# Shaping a minibinder against MftB

The target was the bacterial mycofactocin biosynthesis chaperone MftB.

Target sequence: MRSESVCLLNEGVQVRSERFGLLFYDYRGPRLYFLPTKDLIKDHFFNGKHTVSNLIEYICAKHREWPCLMVKKWLNHALDMLEGKGLIYEQSVC

Starting binder sequence: GNEDDKEIVLSAEAARSMIRDLAPMMPPKKAKKAKEEVEEIIKKNGGVTVRELFEVLKKYFPFLQ

Predicted complex (target, then binder):
Amino acid sequence: MRSESVCLLNEGVQVRSERFGLLFYDYRGPRLYFLPTKDLIKDHFFNGKHTVSNLIEYICAKHREWPCLMVKKWLNHALDMLEGKGLIYEQSVC
Amino acid sequence: GNEDDKEIVLSAEAARSMIRDLAPMMPPKKAKKAKEEVEEIIKKNGGVTVRELFEVLKKYFPFLQ
Repeated sequence: MRSESVCLLNEGVQVRSERFGLLFYDYRGPRLYFLPTKDLIKDHFFNGKHTVSNLIEYICAKHREWPCLMVKKWLNHALDMLEGKGLIYEQSVC
Repeated sequence: GNEDDKEIVLSAEAARSMIRDLAPMMPPKKAKKAKEEVEEIIKKNGGVTVRELFEVLKKYFPFLQ
């Protein structure tokens, strides 16, 4: 249940939007990860000002041809992957 | 930047790790093909550019096309 959470970068992690997706750099590793999201997720999503639900709604509005349930499934998997690698953490909005 | 902006190169380990993590999001046959394509790039170049990885993945992820 992630829809009402924000995602924040873990300490020592930076993210940058690139032409083909997001590039994460983890200075603690050091580690480099690339998430091939094209322009679907902007690097500023991880500043904690937008919930996962806000991002899903934004993508679905921009791409009406895509089933929104599939967008949600894809995004949750991508965010879970980043969290499992220690690049981000989620924080409930309360 | 210049033409293609000095593309970022992922190490073989980073590229393999990423394909392994994305494999559950695609059918097993497509996941196998994507892994094989990435391994061919690694064999040829020692690493994988972010453009190369994206081009492999967009064949198998509808949201990237």

All structures and binding outcomes here were predicted by computer, and none was measured.

## The binder's tail and third helix

The first candidate was V9→I + L64→F. The binder's V9 only grazed the target's L32, while L64, in the tail, rested against the target's P36 and T37. The predicted verdict was an equivalent binder, so neither mutation was kept. I9 found no lasting contact, and F64 lay against the target's L40 and W74, perhaps trading one modest patch for another.

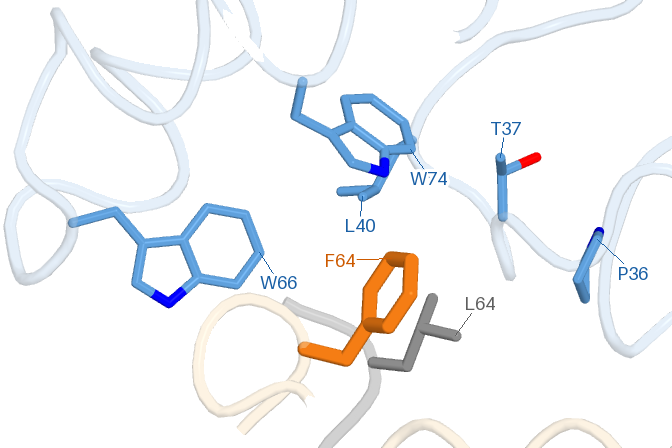
L64→F, with the old side chain in gray, the new one in orange, and target residues P36, T37, L40, W66 and W74 in blue. These views use one predicted model apiece and draw its polar contacts as dashes; the discussion ignores those that don't recur across predictions.

Next came L53→M + F63→N. In the third helix, L53 brushed the target's F34, while F63 in the tail nestled among the target's W66, M70, V71 and W74. Against the starting design, the pair was predicted to lose on binding and was dropped. The variant could not be placed reliably on the target. A polar amide probably suited that greasy patch poorly, though M53 may have contributed.

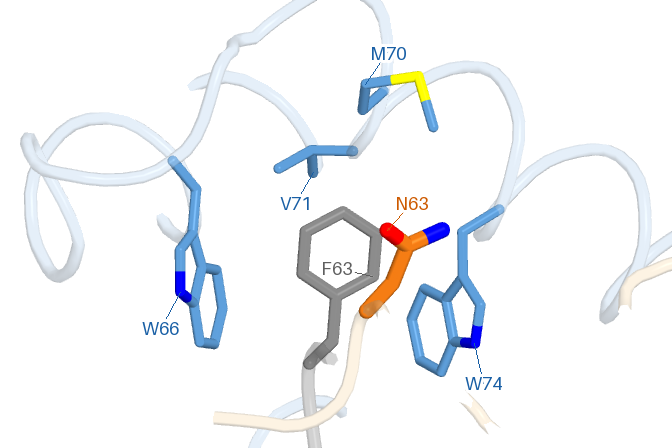
F63→N, laid onto the earlier design's pose, with target residues W66, M70, V71 and W74.

F63→S changed only the ring that sat in that patch. Predicted binding was weaker, and the starting design stayed. The bound arrangement was again uncertain, but this time the loss belonged to position 63, suggesting that a small polar side chain could not replace its hydrophobic surface.

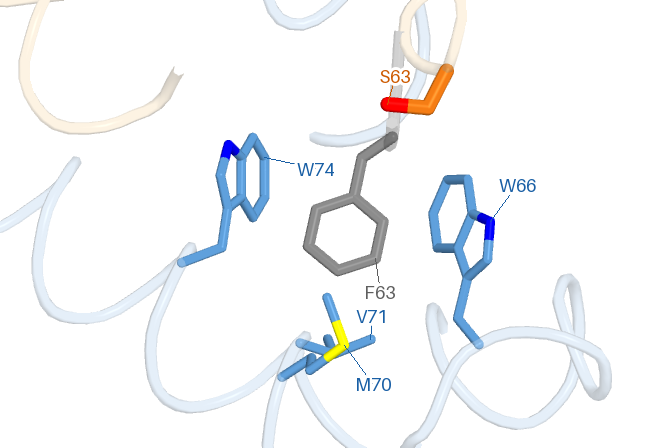
F63→S beside target residues W66, M70, V71 and W74.

V50→L + F54→Y altered the third helix, where V50 touched the target's F34 and F54 lay against its F20 and K38. Here the mutations kept computed binding steady and were not retained. With no trustworthy model of the complex, there were no contacts to explain the tie.

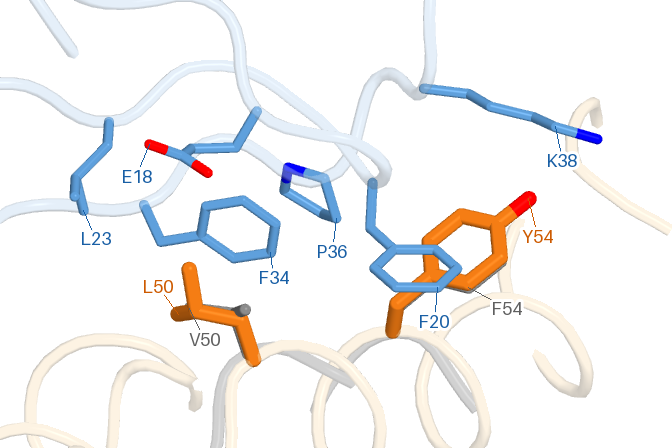
V50→L + F54→Y with target residues E18, F20, L23, F34, P36 and K38.

L57→V + F63→L shrank two hydrophobic residues: L57, which met the target's P36, and F63, in the patch around its W66 and W74. I'd call this pair a predicted winner, and it became the best design so far. V57 still reached P36, while L63 touched both tryptophans and made a backbone hydrogen bond to W66. Elsewhere, the binder's F54 gained contact with P36, and its L64 eased away from the target's P36 and T37. Smaller nonpolar side chains may have let the binder settle more comfortably, but neither mutation could be credited alone.

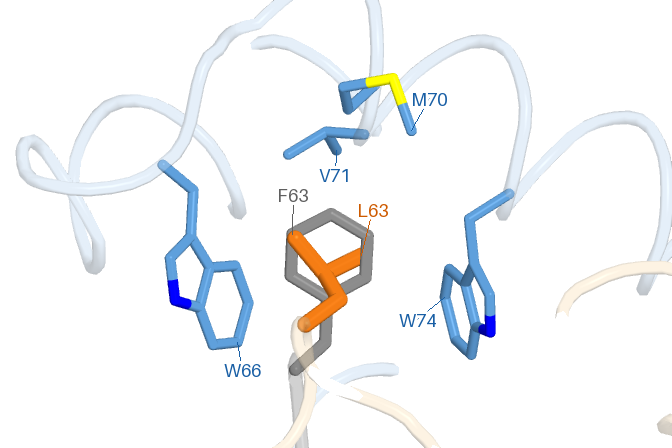
F63→L among target residues W66, M70, V71 and W74.

## The first helix and the tip of the tail

D21→K + P24→Q changed the first helix. D21 had a salt bridge to the target's K85, a hydrogen bond to its Y33, a backbone hydrogen bond to its H77 and contact with its M81. P24 also leaned on H77. The computed verdict was a severely impaired binder, and the pair was discarded. No reliable pose emerged. Placing a positive charge near K85 was a plausible cause, although replacing the rigid proline could also have mattered.

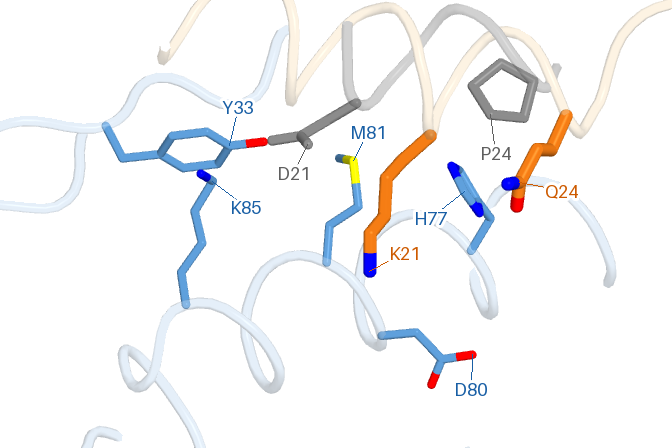
D21→K + P24→Q with target residues Y33, H77, D80, M81 and K85.

L64→Y replaced a leucine that by then only skimmed the target's P36, L40 and W66. Against the best design so far, it won on predicted binding and was carried forward. Y64 settled against W66, and the binder's V50 reached the target's F20, although binder residues L10 and S17 lost their respective contacts with the target's F34 and K85. Tyrosine may have filled this site better than leucine. A ring alone was not clearly the reason, since phenylalanine had been part of a tie in an earlier background.

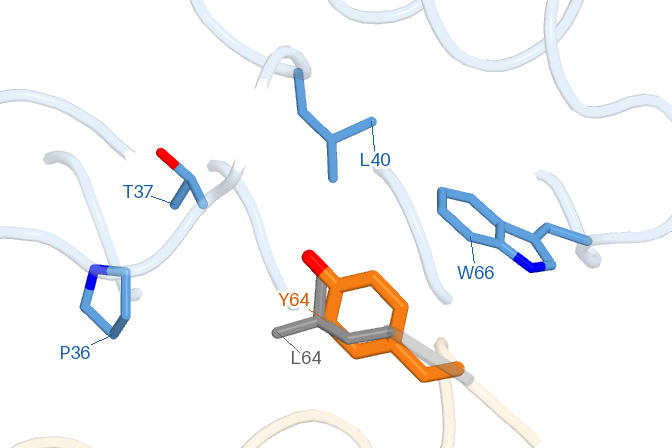
L64→Y beside target residues P36, T37, L40 and W66.

D21→N removed the charge from the aspartate that engaged the target's H77, M81 and K85, while roughly preserving its shape. Modelled binding was weaker, so D21 stayed. N21 kept the backbone hydrogen bond to H77 but lost both the salt bridge to K85 and the contact with M81. Either loss could have contributed, so the result did not establish a need for negative charge.

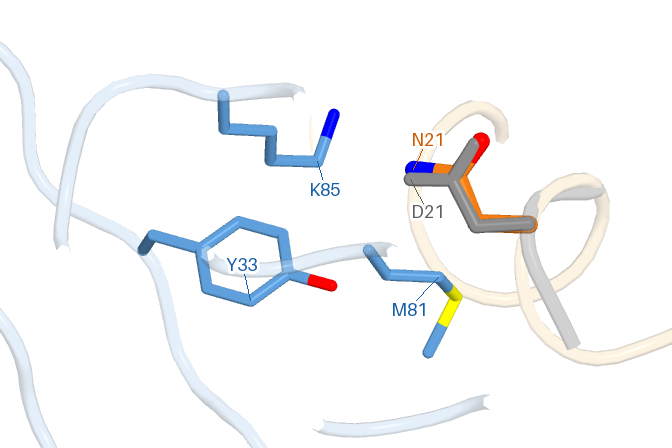
D21→N with target residues Y33, M81 and K85.

## The third helix over the target's F34

L53→A cut a leucine that rested on the target's P36 down to a methyl group. Here the mutation raised predicted binding, and it was kept. A53 sat against the target's F34, the binder's L10 returned to that ring, and its S17 regained the hydrogen bond to the target's K85. Some contacts with the target's E18, F20 and Y33 disappeared. The likeliest reading was that space here was tight and a small side chain let its neighbors fit better.

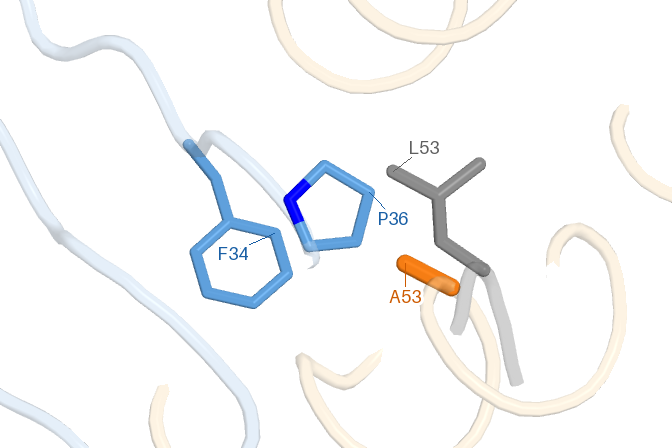
L53→A beside target residues F34 and P36.

A53→I put a branched side chain in place of that alanine on the target's F34. On the predictions, I'd call it a loser for binding, and alanine remained. I53 touched the target's P36 as well as F34, and the binder's I8 and M18 regained the target's E18 and Y33, respectively. Those added contacts did not explain the decline, but crowding would fit alanine's advantage over both leucine and isoleucine.

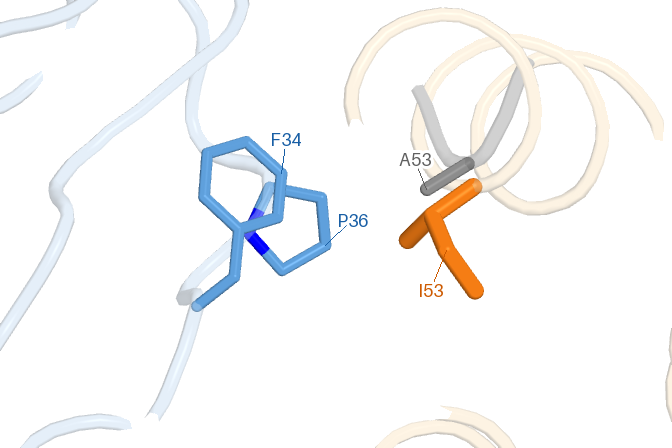
A53→I beside target residues F34 and P36.

V50→F enlarged another residue that lay on the target's F34. The modelled verdict was an impaired binder, and the mutation was set aside. F50 spread across the target's E18, F20, L23 and F34. However, the binder's I8 lost the target's L23, and the first helix lost hydrogen bonds to the target's K85 and H77, even as its D21 pressed against K85. The ring may have won local contacts by nudging the rest of the binder out of place.

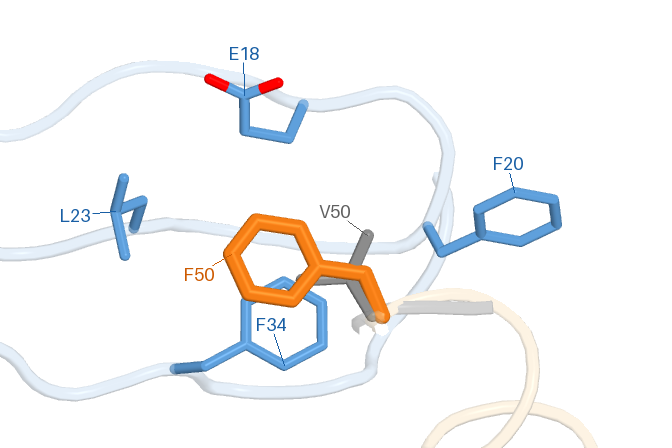
V50→F among target residues E18, F20, L23 and F34.

V50→L + F61→L changed the same valine on the target's F34, along with a tail residue that touched its W74. Against the best design so far, the pair was expected to win on binding, and both mutations were adopted. L50 reached the target's E18, F20 and F34, the binder's I8 regained E18, and L61 only brushed W74. Leucine may have offered reach at position 50 without a ring's bulk. Still, V50→L had been part of an earlier tie, and F61→L was never tested alone, so the credit stayed unassigned.

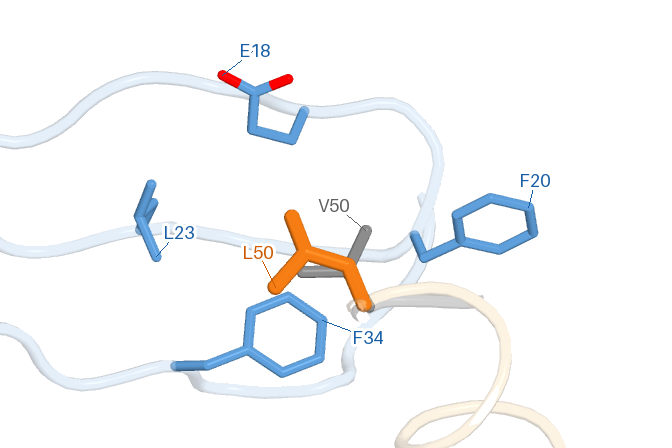
V50→L among target residues E18, F20, L23 and F34.

## The N-terminal loop and the helices

L10→M + A53→I altered two binder residues that both contacted the target's F34. Predicted binding afterward was far weaker, and the candidate was rejected. Both new side chains still touched F34 and I53 added the target's P36, but the binder's L50 lost the target's F20. Isoleucine had already been unfavorable by itself. The larger drop hinted at a further cost from methionine, though the surrounding design had also changed.

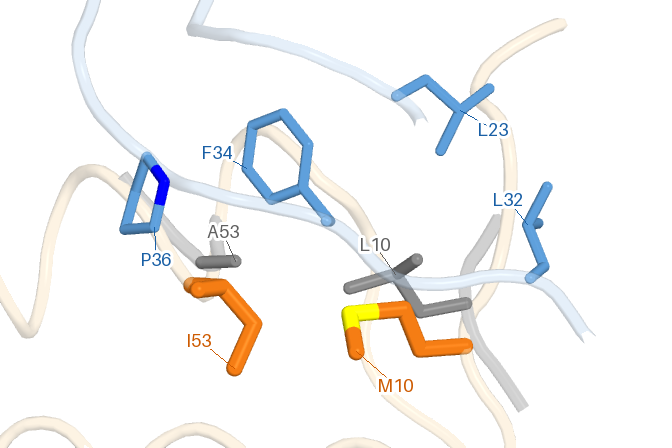
L10→M + A53→I with target residues L23, L32, F34 and P36.

In I8→M + D21→P, the old isoleucine lay against the target's E18 and L23, and the aspartate engaged its Y33, H77, M81 and K85. Here the mutations left computed binding about level and were not carried forward. M8 only grazed L23. P21 lost the salt bridge and the bond to Y33 but held on to H77 and M81, while the binder's M18 gained the target's F34. The salt bridge thus seemed dispensable in this setting, perhaps because proline preserved the M81 contact that asparagine had lost.

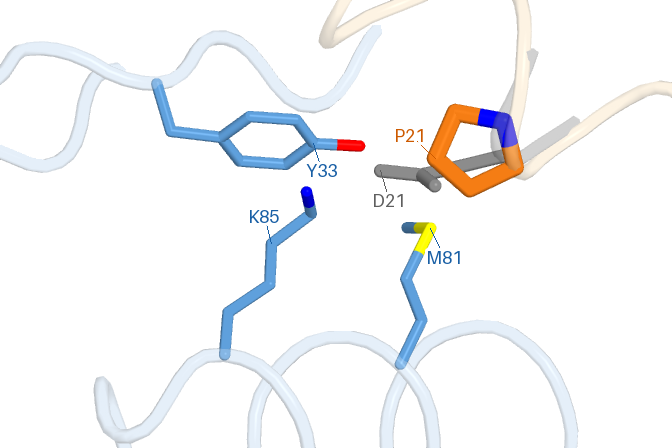
D21→P with target residues Y33, M81 and K85.

L10→M + A53→L revisited the leucine and alanine on the target's F34. I'd call it a predicted loser by a wide margin, and neither mutation was kept. M10 stretched over the target's L32, Y33 and F34, and L53 touched F34, but the binder's L50 again lost the target's F20. The result fitted a shortage of room at position 53, although methionine's share could not be separated out.

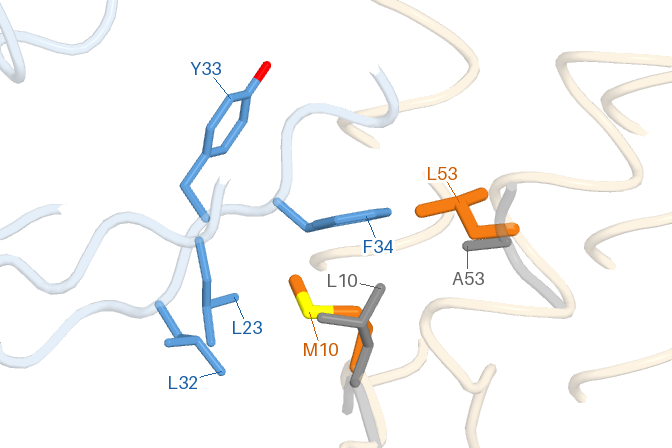
L10→M + A53→L with target residues L23, L32, Y33 and F34.

## Hydrophobic patches across the target

L63→V shortened the tail residue that touched the target's W66, M70 and W74. The predicted verdict was an equivalent binder, so leucine stayed. V63 preserved the backbone hydrogen bond to W66 and lay against the target's M70, V71 and W74, while the binder's L61 made fuller contact with W74. This patch appeared to accept nonpolar side chains of several sizes.

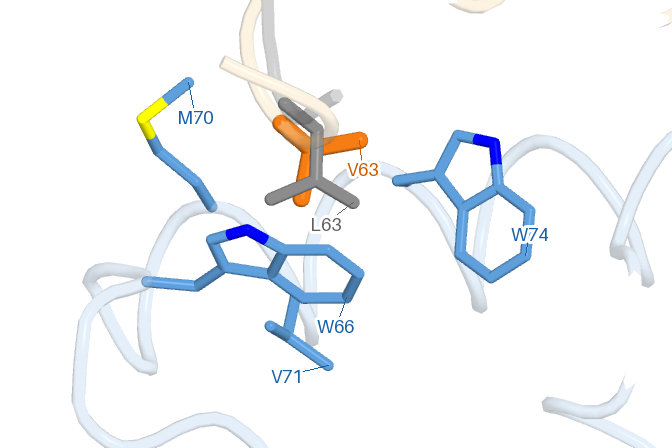
L63→V among target residues W66, M70, V71 and W74.

L10→K put a charged residue in place of the leucine on the target's F34. Against the best design so far, it lost heavily on modelled binding and was dropped. The variant had no dependable bound arrangement to inspect. A likely explanation was the cost of drawing lysine's charge out of water and onto a hydrophobic surface.

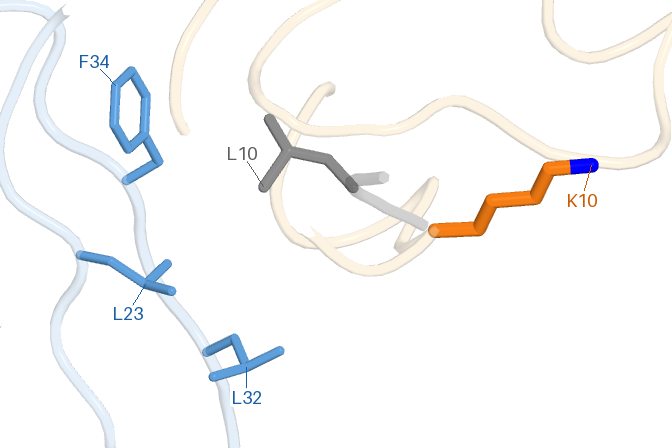
L10→K beside target residues L23, L32 and F34.

F54→E swapped a ring that contacted the target's F20, P36 and K38 for an acid. Binding was computed to be weaker, and phenylalanine remained. E54 formed a salt bridge with the target's R19 and still touched F20, but no longer reached P36 or K38. Contacts with F20 also shifted from the binder's L50 and R51 to its V57, K58 and Y64, and its I8 lost the target's E18. The new charge pair apparently could not repay the lost aromatic packing.

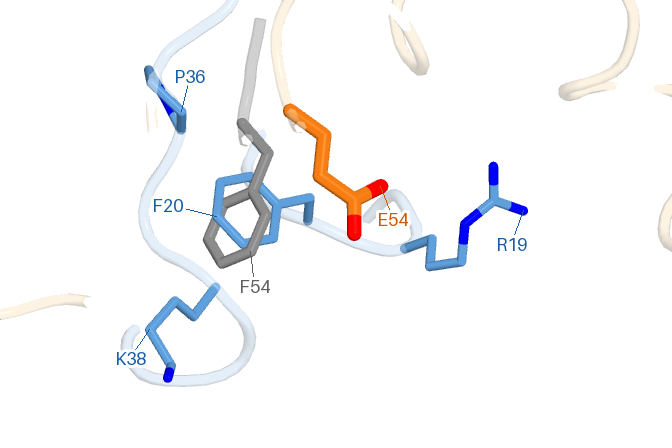
F54→E with target residues R19, F20, P36 and K38.

L10→A + L22→F shrank the leucine on the target's F34 and enlarged a first-helix leucine that met its P36 and M81. Here the mutations sharply lowered predicted binding and were not kept. A10 had no stable contact, F22 added the target's L35 to the old partners, and the binder's L50 lost the target's F20. Uncovering F34, crowding at position 22, or both could have been responsible.

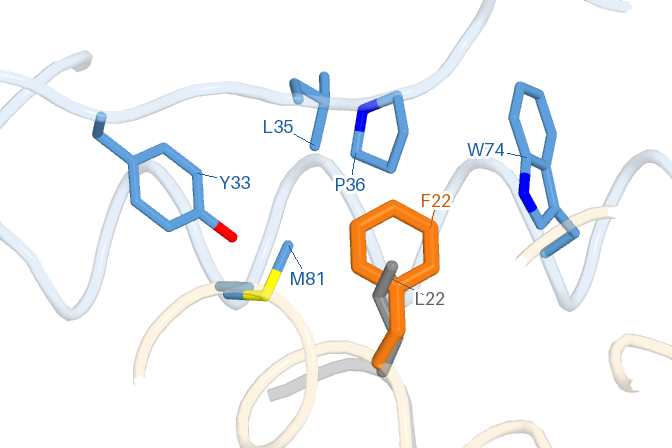
L22→F among target residues Y33, L35, P36, W74 and M81.

## The whole interface

The best design in the series carried V50→L + L53→A + L57→V + F61→L + F63→L + L64→Y. Its predicted binding was far better than the starting design's, and its interface was modelled with confidence.

Final binder sequence: GNEDDKEIVLSAEAARSMIRDLAPMMPPKKAKKAKEEVEEIIKKNGGVTLREAFEVVKKYLPLYQ

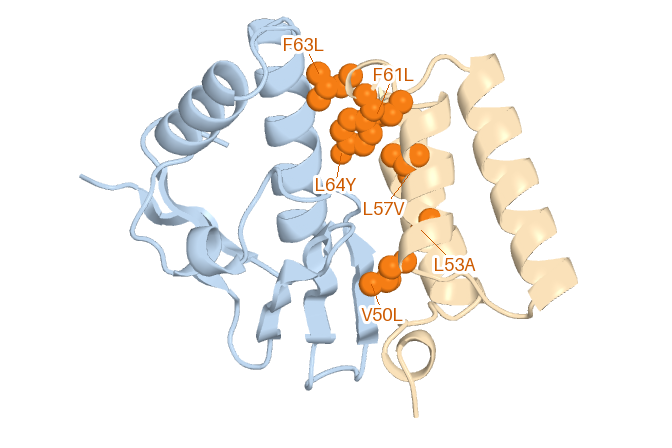
The final complex, with the target in pale blue, the binder in pale orange, and side chains that differ from the start as orange spheres.

The predictions favored a closely fitted hydrophobic surface over the target's F20, F34 and P36. The binder supplied it with leucines at 10, 22 and 50, methionine at 18, alanine at 53, phenylalanine at 54 and valine at 57. Single mutations most directly supported a small residue at 53 and nonpolar ones at 10 and 54.

Around the target's W66 and W74, the models favored a nonpolar residue at binder position 63, with leucine and valine about equal. They also favored tyrosine at 64, which in the final complex touched the target's L40 and W66 and hydrogen-bonded to the backbone of its P36. In the first helix, S17, D21, P24 and M25 lined the target's helix from W74 to K85. Aspartate outranked asparagine at 21, although proline was tolerated alongside I8→M.

The predictions argued against lysine at binder position 10, glutamate at 54, small polar residues at 63, phenylalanine at 50 and bulk at 53. A side chain that touched more of MftB often came with weaker predicted binding, so the better guide appeared to be whether it left the rest of the binder well seated.